# An antibody Fv against a Holosporaceae cupin

A tyrosine, set in a strand just after two isoleucines, marks this site on a cupin from unclassified Holosporaceae. Around it lie largely hydrophobic strands dotted with glutamates.

Target sequence, possibly a single domain: MLSILVGVLSDMPTLLQNKSDWKSLNINDEFPNVDRIWRQIGNIRVNLHRIHVSKEKPLFHSHPWPSAMAILKGEYETAIGYGKEKPPIIYSGIFTTETMYEMPDKNTWHYVMPLKEPCYTVMVTGLPWDMVPK

Starting Fv: VH: QVQLVQSGAEVKKPGASVKVSCKASGYTFTHHPLTWVRQAPGQGLEWMGWISPYNGDTNYAQRLQGRVTMTTDTSTSTAYMELRSLRSDDTAVYYCARLDPGIIIVLKNEGGPWGQGTLVTVSS VL: DIQMTQSPSSLSASVGDRVTITCRASQSIEKYLNWYQQKPGKAPKLLISAASRRASGVPSRFSGSGSGTDFTLTISSLQPDDFATYYCQQGVQYPLTFGQGTKLEIK

Predicted complex (target, then binder):
């Protein structure tokens, strides 16, 4: 997923030229709240997020698909865990515009919490784990 | 330039404690966790645990639980590792290092430095 | 715990030789394997991350490959500066674990 993310970042100005290619979703039932626009390119989904600052506890979760992320603007607090169910934290720190990372399997868990201002990110995702052929 | 500079060598008796320091420079200390690794003479590398300076989160190797404490002082950008109830098999070089999980890429400082190491000798 | 097993434990070679060191994980670690070089009295130095990504300033004669459980470090033409001990390390699961090391000596 990281190599796909690098390609998407490079092609982002072209991808943004046509607004009608993008769908939107507001994620307000979990913290932090997220405004998402997204588009499908073959088996890859490209997501642009605005992640809001929250005073509520952030959701520690895994993803239903492989993913890679980069921060376009802002900084967020994060923790990463590895295991089947609410695993121990293996990393805790601050991600910035100099950071890219991936969640390559269903055992990777994280939370994100923007520090002082909303954080803007790109996330690319592959097929859901349930749709892996053969 | 990212640097980790450790305190000097120590000689201890069994049952004593040791506290090794690791002073960081060249990066935002609170943004990245620090890992402690030790190496007994002629042996391989053993992960001891890590600490996040941001919030004080720690994770210790299970065989060291109860004997190790890792702390930080963000005002001096310094991490500390204390090992208590020392035994002769704790004789090792102790390293601090930035060991990011392989899933994380930091574009300017990919693969963090190691400290120069601190020899701790435990002998009667 | 994920056990990391290196082979061989030691190796004698001459300048100019092609050297291959292997590392096997007891369970899949995908591509999240690092290689380190350590010289006597010095801290380890990162050579390769994510199985194949050379660290900054590492000569192109060093290459890494593999995924899942089986990984290889190759030095295409051995130089005098390359005589050292090499360690693999998995970065997926705590405790983070290292291979036992491969000592590369001059023949």
């Amino acid at each position: 997923m990281l190599s796909i993310l690098v390609g998407v970042l490079s092609d982002m100005p072209t991808l943004l030229q046509n607004k009608s290619d993008w769908k939107s979703l507001n994620i307000n039932d979990e913290f932090p709240n997220v405004d998402r626009i997204w588009r499908q390119i073959g088996n890859i989904r490209v997501n642009l997020h605005r992640i809001h600052v929250s005073k509520e506890k952030p959701l520690f979760h895994s993803h239903p698909w492989p993913s890679a992320m980069a921060i376009l603007k802002g900084e967020y607090e994060t923790a990463i865990g590895y295991g089947k169910e609410k695993p121990p934290i293996i990393y805790s720190g601050i991600f910035t515009t100099e950071t890219m990372y991936e969640m390559p399997d269903k055992n990777t868990w994280h939370y994100v919490m923007p520090l002082k201002e909303p954080c803007y990110t790109v996330m690319v995702t592959g097929l859901p784990w349930d749709m892996v052929p053969k | 330039q990212v640097q980790l500079v450790q305190s000097g060598a120590e000689v201890k008796k069994p049952g004593a404690s040791v506290k090794v320091s690791c002073k960081a420079s060249g990066y935002t200390f609170t943004h990245h966790p620090l890992t402690w690794v030790r190496q007994a003479p002629g042996q391989g590398l053993e992960w001891m645990g890590w600490i996040s300076p941001y919030n004080g989160d720690t994770n210790y190797a299970q065989r060291l639980q109860g004997r190790v404490t890792m702390t930080t002082d963000t005002s001096t950008s310094t991490a500390y590792m204390e090992l208590r109830s020392l035994r002769s098999d704790d004789t090792a070089v102790y390293y601090c290092a930035r060991l990011d999980p392989g899933i994380i890429i930091v574009l300017k400082n990919e693969g963090g430095p190691w400290g120069q190491g601190t020899l701790v000798t435990v002998s009667s | 715990d994920i056990q990391m097993t290196q082979s061989p434990s030691s190796l004698s070679a001459s300048v100019g030789d092609r050297v291959t060191i292997t590392c096997r994980a007891s369970q899949s670690i995908e591509k999240y394997l690092n290689w380190y070089q350590q010289k006597p009295g010095k801290a380890p130095k990162l050579l390769i991350s994510a199985a194949s990504r050379r660290a900054s300033g590492v000569p192109s004669r060093f290459s890494g490959s593999g995924s899942g459980t089986d990984f290889t470090l190759t030095i295409s033409s051995l130089q005098p500066d390359d005589f050292a001990t090499y360690y693999c390390q998995q970065g997926v699961q705590y405790p983070l674990t290292f291979g036992q090391g491969t000592k590369l000596e001059i023949k």

Heavy-chain residues carry H:, light-chain residues L:, and target residues no prefix; numbering is sequential along each chain. All structures and binding effects are computed predictions, not measurements. Each mutant is built on, and compared with, the best design so far, the incumbent.

## H:p.Gly102Pro and L:p.Val92Ile

H:Gly102, in CDR-H3, has no lasting target contact, while L:Val92, in CDR-L3, rests against Tyr82. The mutant ranks lower. The proline reaches Ile90, but L:Ile92 leaves Tyr82, and neighboring H:Ile103 and H:Ile104 let go of Ile80 and Tyr91 respectively. These losses probably outweigh the gain.

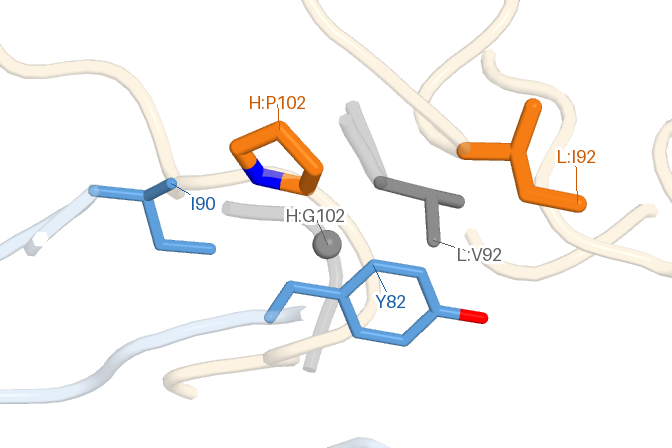
L:p.Val92Ile and H:p.Gly102Pro, with old side chains gray, new ones orange, and target Tyr82 and Ile90 blue. The close-ups each come from a single predicted structure, whose polar contacts are dashed; the text follows the consensus of the predictions, so the two can differ.

## H:p.Asn55Ile, H:p.Ile103Phe and H:p.Lys108Arg

H:Asn55 grazes Ser92. H:Ile103 contacts Ile80, Glu102 and Pro104, and H:Lys108 forms a salt bridge with Glu98. The ranking is essentially unchanged, so the incumbent stays. H:Ile55 meets Glu77 and Ser92, the phenylalanine lies against Ile80 and Ile90 while keeping a backbone hydrogen bond to Glu102, and arginine preserves the salt bridge. The exchanges look roughly even.

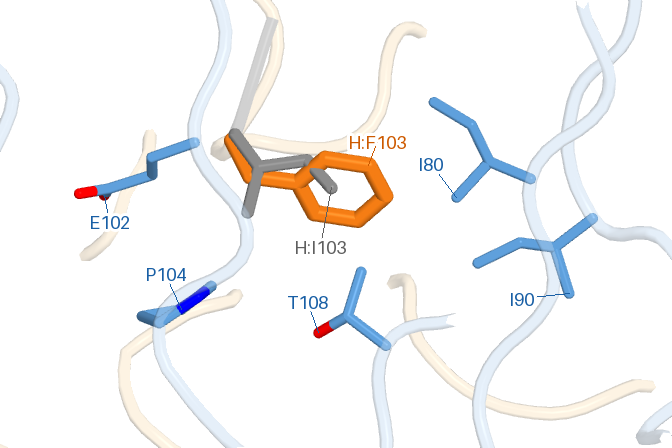
H:p.Ile103Phe beside Ile80, Ile90, Glu102 and Pro104.

## H:p.Gly102Pro and L:p.Leu96Phe

Neither H:Gly102 nor CDR-L3's L:Leu96 touches the target consistently. This pair ranks higher and becomes the incumbent. Both new side chains meet Ile90, and the proline also meets Tyr91, while H:Ile103 shifts from Glu102 and Pro104 toward Tyr82 and Thr108. Covering this hydrophobic strand plausibly helps. The same proline fared worse with another partner, which points to the phenylalanine or the combination.

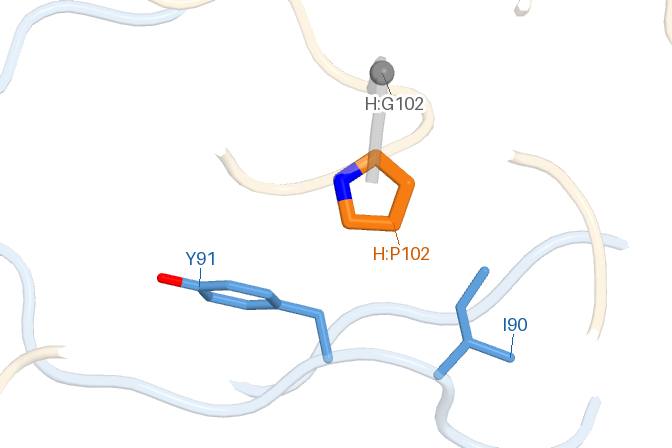
H:p.Gly102Pro near Ile90 and Tyr91, with the old binder laid onto the new pose.

## H:p.Ile104Thr and L:p.Val92Ile

H:Ile104 nestles among Ile80, Phe95 and Tyr101; L:Val92 touches Tyr82. The change is computed to be strongly unfavorable. L:Ile92 keeps Tyr82, but the threonine loses Phe95, and the prolines at H:101 and H:102 lose Phe95 and Tyr91 respectively. A smaller, polar side chain probably suits this hydrophobic patch poorly.

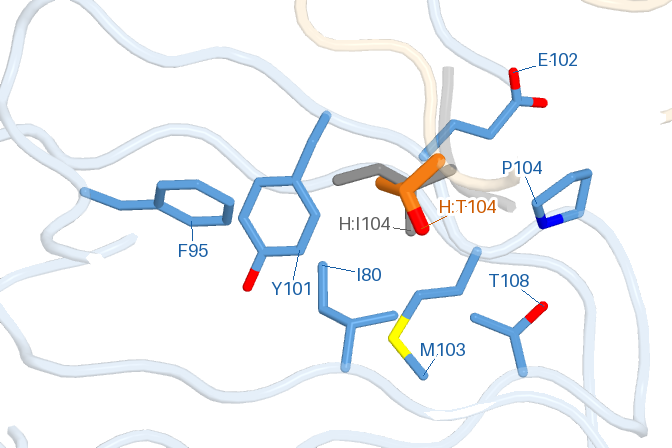
H:p.Ile104Thr with Ile80, Phe95 and Tyr101.

## H:p.Pro33Met, H:p.Val106Asn and L:p.Val92Ile

H:Pro33, in CDR-H1, lies against Tyr91; H:Val106 brushes Leu2, Met100 and Tyr101; L:Val92 contacts Tyr82. Together the mutations rank higher, and all three are carried forward. Methionine keeps Tyr91, isoleucine keeps Tyr82, and asparagine only skims Glu98. H:Trp50, H:Ser52 and H:Pro101 gain Ile89, Ser92 and Ile90 respectively, though H:Pro102 leaves Ile90. A closer fit along that strand may explain the gain, which cannot be assigned to one mutation.

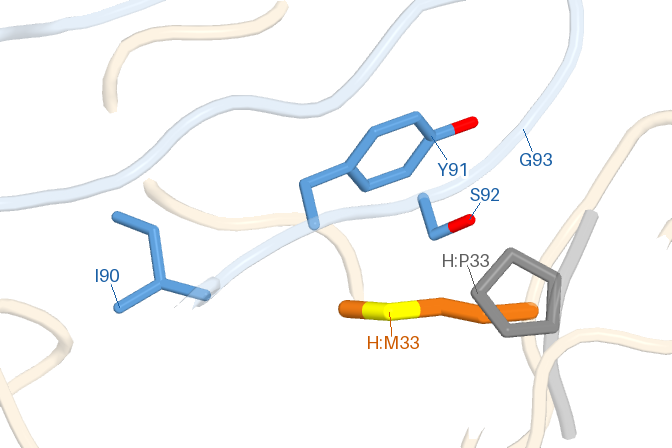
H:p.Pro33Met alongside Ile90, Tyr91 and Ser92.

## H:p.Ile103Pro, H:p.Ile104Asn and L:p.Tyr94Leu

In this incumbent, H:Ile103 contacts Ile80, Glu102 and Pro104, H:Ile104 contacts Ile80, Tyr91 and Phe95, and L:Tyr94 touches Pro88. The mutant ranks far lower. L:Leu94 finds Ile90, but the proline disengages and the asparagine makes only a backbone hydrogen bond to Glu102. H:Ile105 moves to Ile80 and Phe95, losing its backbone bond to Met100. CDR-H3 appears to slip out of register without its two hydrophobic anchors.

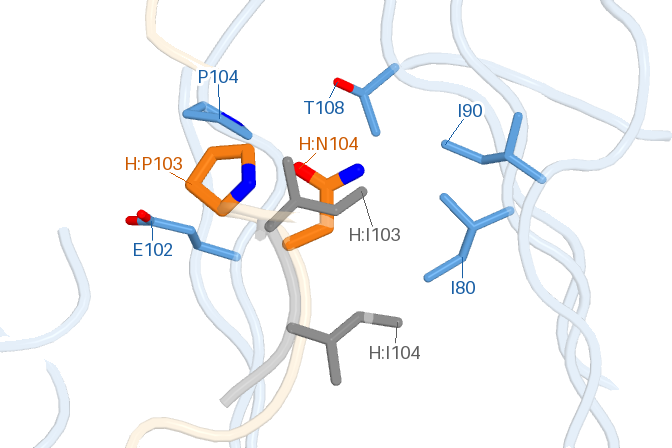
H:p.Ile104Asn and H:p.Ile103Pro near Ile80, Ile90 and Glu102, with the old binder laid onto the new pose.

## H:p.Met33Ser, L:p.Tyr32Phe and L:p.Ile92Val

The outgoing residues touch Tyr91, Pro104 and Tyr82, in that order. The result is computed to be highly unfavorable. Serine hydrogen-bonds to the Ser92 backbone but no longer covers Tyr91. The light-chain replacements keep their partners, and L:Phe32 adds Tyr82. Uncovering Tyr91 is a plausible cost, though it is not tested alone.

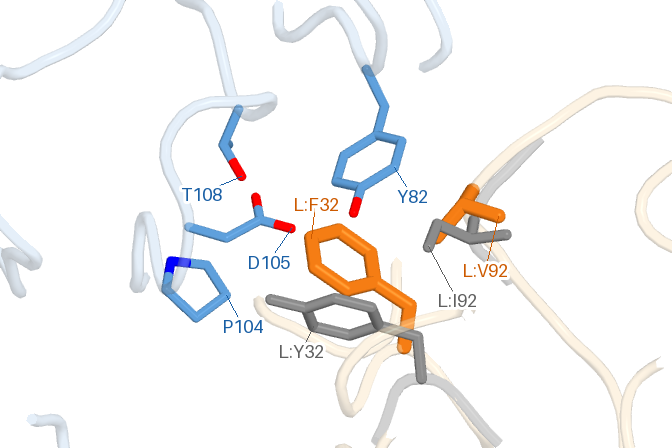
L:p.Tyr32Phe and L:p.Ile92Val with Tyr82 and Pro104.

## H:p.Pro101Phe and H:p.Lys108Tyr

H:Pro101 sits against Ile90 and Tyr91, and H:Lys108 pairs with Glu98. The double mutant ranks well below the incumbent. Tyrosine still touches Glu98 but cannot form the salt bridge. Phenylalanine adds Ile80, while H:Ile103 loses it and H:Trp50 and H:Ser52 lose some packing. Both the missing charge and crowding by the ring may contribute.

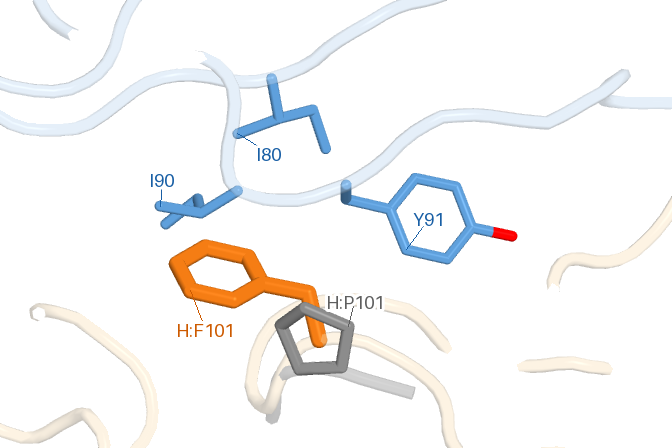
H:p.Pro101Phe beside Ile80, Ile90 and Tyr91.

## H:p.Ser52Asp, H:p.Ile103Pro and L:p.Tyr94Lys

H:Ser52 touches and hydrogen-bonds to Ser92, H:Ile103 spans Ile80, Glu102 and Pro104, and L:Tyr94 rests on Pro88. The ranking falls sharply. Aspartate keeps the hydrogen bond and proline keeps a backbone bond to Glu102, but packing disappears at all three positions, as does the salt bridge from L:Lys31 to Glu102. Hydrogen bonds alone seem unable to compensate.

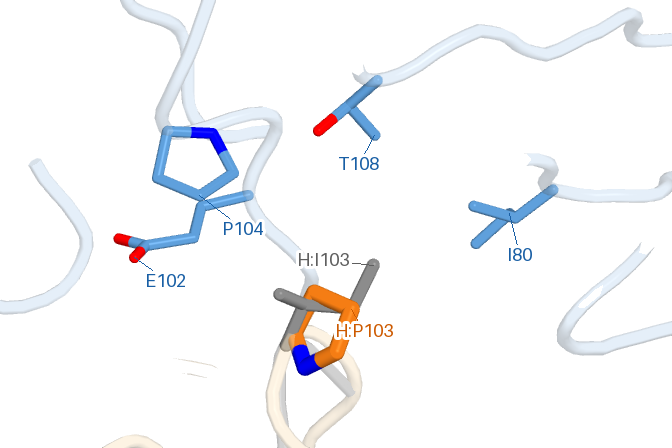
H:p.Ile103Pro with Ile80, Glu102 and Pro104.

## H:p.Tyr54Gly and L:p.Arg53Lys

H:Tyr54, in CDR-H2, lies across Glu77 and Ile94 and hydrogen-bonds to the glutamate; L:Arg53 only grazes Leu2. This mutant ranks much lower. Neither replacement holds a target contact. The tyrosine is the likelier loss, since its ring and hydroxyl serve a surface that is part hydrophobic and part acidic.

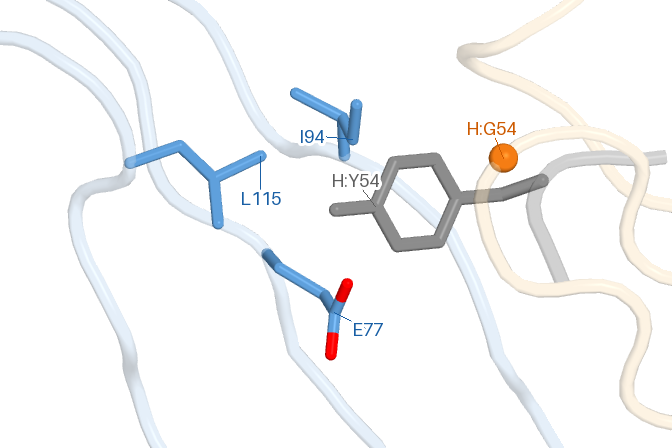
H:p.Tyr54Gly near Glu77, Ile94 and Leu115.

## H:p.Ile104Val, H:p.Asn106Val and L:p.Ile92Val

H:Ile104 contacts Ile80, Tyr91 and Phe95, H:Asn106 skims Glu98, and L:Ile92 touches Tyr82. The set is computed to be unfavorable. L:Val92 keeps Tyr82 and H:Val106 brushes Leu2 and Met100, but H:Val104 merely grazes Ile80 and Glu102. Position H:104 may need length as well as hydrophobicity, although the two reversions could share the cost.

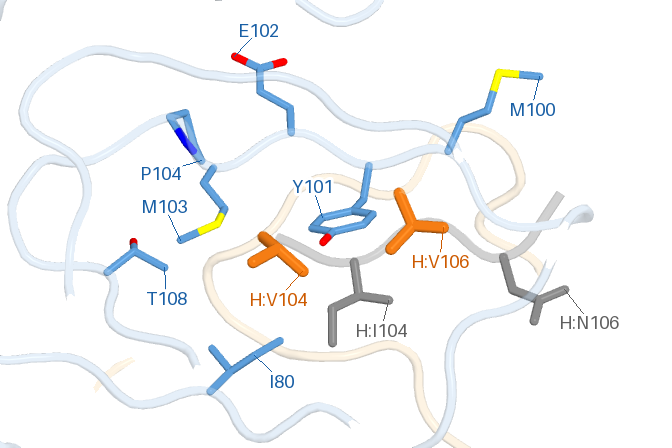
H:p.Ile104Val and H:p.Asn106Val near Ile80, Met100 and Glu102, with the old binder laid onto the new pose.

## H:p.Ile105Val and H:p.Asn106Leu

H:Ile105 touches Leu2 and Met100, bonding to the latter's backbone, while H:Asn106 is almost free of the target. The pair ranks far below the incumbent. Valine keeps those contacts and leucine gains Thr99, though H:Ile103 loosens from Glu102 and Pro104 and H:Trp50 from Ile89. The contacts do not readily explain so large a drop.

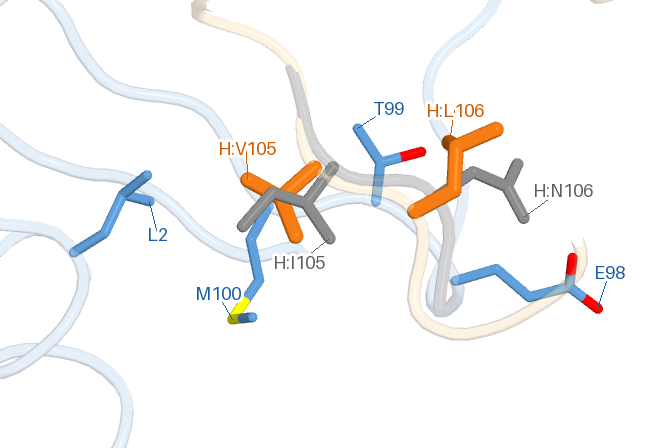
H:p.Ile105Val and H:p.Asn106Leu with Leu2, Glu98, Thr99 and Met100.

## H:p.Ile103Phe and L:p.Phe96Gly

H:Ile103 contacts Ile80, Glu102 and Pro104, and L:Phe96 covers Ile90. The mutant ranks lower. H:Phe103 again settles on Ile80 and Ile90, while glycine touches nothing and H:Pro101 also loses Ile90. Because H:Phe103 appeared in a neutral mutant earlier, removing the light-chain ring is the more probable cause.

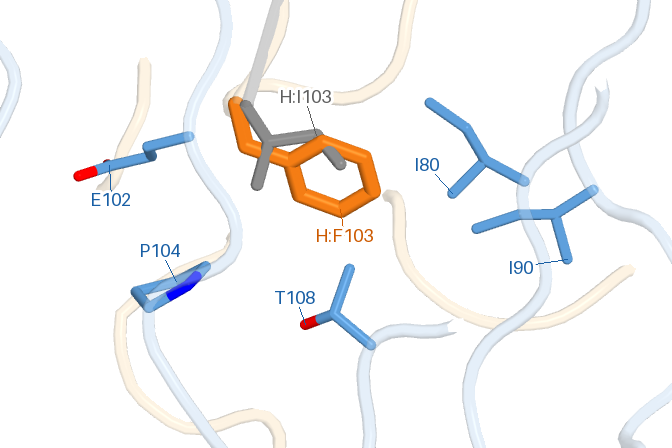
H:p.Ile103Phe with Ile80, Ile90, Glu102 and Pro104.

## H:p.Ser52Asn and H:p.Asn55Ser

Both CDR-H2 residues hydrogen-bond to Ser92. The swap is computed to be about neutral and is not kept. H:Asn52 retains a bond to Ser92 while H:Ser55 loses contact, suggesting that one polar partner there is enough.

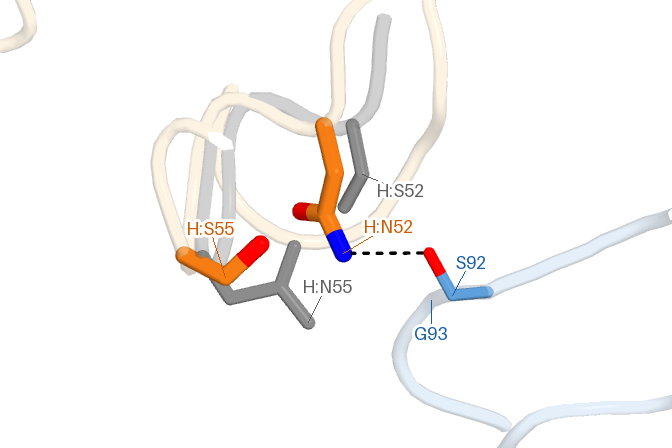
H:p.Ser52Asn and H:p.Asn55Ser beside Ser92 and Gly93.

## H:p.Pro101Phe, L:p.Glu30Asp and L:p.Tyr32Phe

H:Pro101 contacts Ile90 and Tyr91, L:Glu30 sits near the like-charged Asp105, and L:Tyr32 touches Pro104. The combination ranks lower. Aspartate leaves the charge mismatch in place, and the phenylalanines add Ile80 and Tyr82 respectively. H:Trp50 and H:Ser52 again lose packing, consistent with a bulky H:101 disturbing the fit.

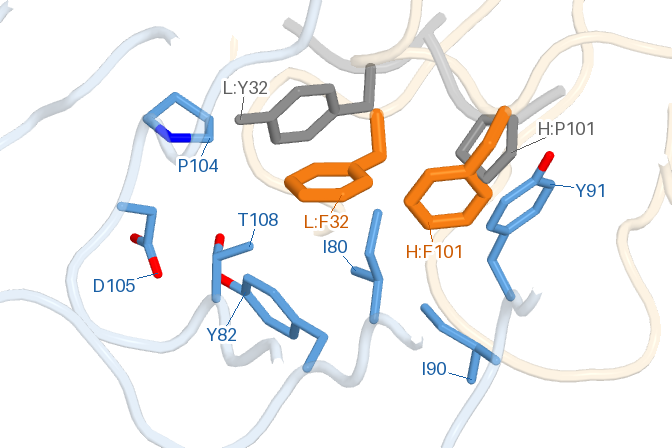
L:p.Tyr32Phe and H:p.Pro101Phe with Ile80, Tyr82, Ile90, Tyr91 and Pro104.

## The final design and what the target wants

The best design carries H:p.Pro33Met, H:p.Gly102Pro, H:p.Val106Asn, L:p.Val92Ile and L:p.Leu96Phe. It ranks far higher than the start, with a confidently predicted interface.

Final Fv: VH: QVQLVQSGAEVKKPGASVKVSCKASGYTFTHHMLTWVRQAPGQGLEWMGWISPYNGDTNYAQRLQGRVTMTTDTSTSTAYMELRSLRSDDTAVYYCARLDPPIIINLKNEGGPWGQGTLVTVSS VL: DIQMTQSPSSLSASVGDRVTITCRASQSIEKYLNWYQQKPGKAPKLLISAASRRASGVPSRFSGSGSGTDFTLTISSLQPDDFATYYCQQGIQYPFTFGQGTKLEIK

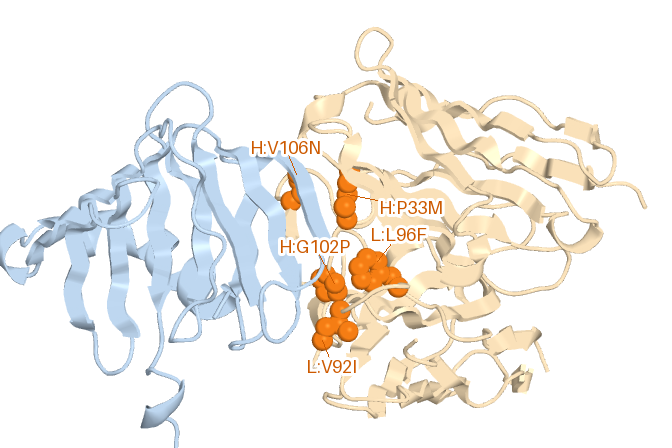
The final complex, with the target pale blue, the binder pale orange and side chains that differ from the start as orange spheres.

The predictions favor a hydrophobic CDR-H3 bonded to the target backbone at Glu98, Met100 and Glu102. Its core is H:Ile103 and H:Ile104 over Ile80, the latter reaching Tyr91 and Phe95, with H:Ile105 against Leu2 and Met100. They also favor nonpolar cover for Ile90 and Tyr91, from compact H:Pro101, H:Met33 and aromatic L:Phe96. Around this core, the preferred designs have tyrosine at H:54 for Glu77 and Ile94, a small polar residue at H:52 for Ser92, and positive charges at H:108 and L:31 for Glu98 and Glu102.

Mutants rank lower when they shorten H:104 or make it polar, put proline at H:103 or phenylalanine at H:101, pair valine at H:105 with leucine at H:106, or strip the side chain from H:54 or L:96. Because every mutation is tested in company, these preferences remain inferences.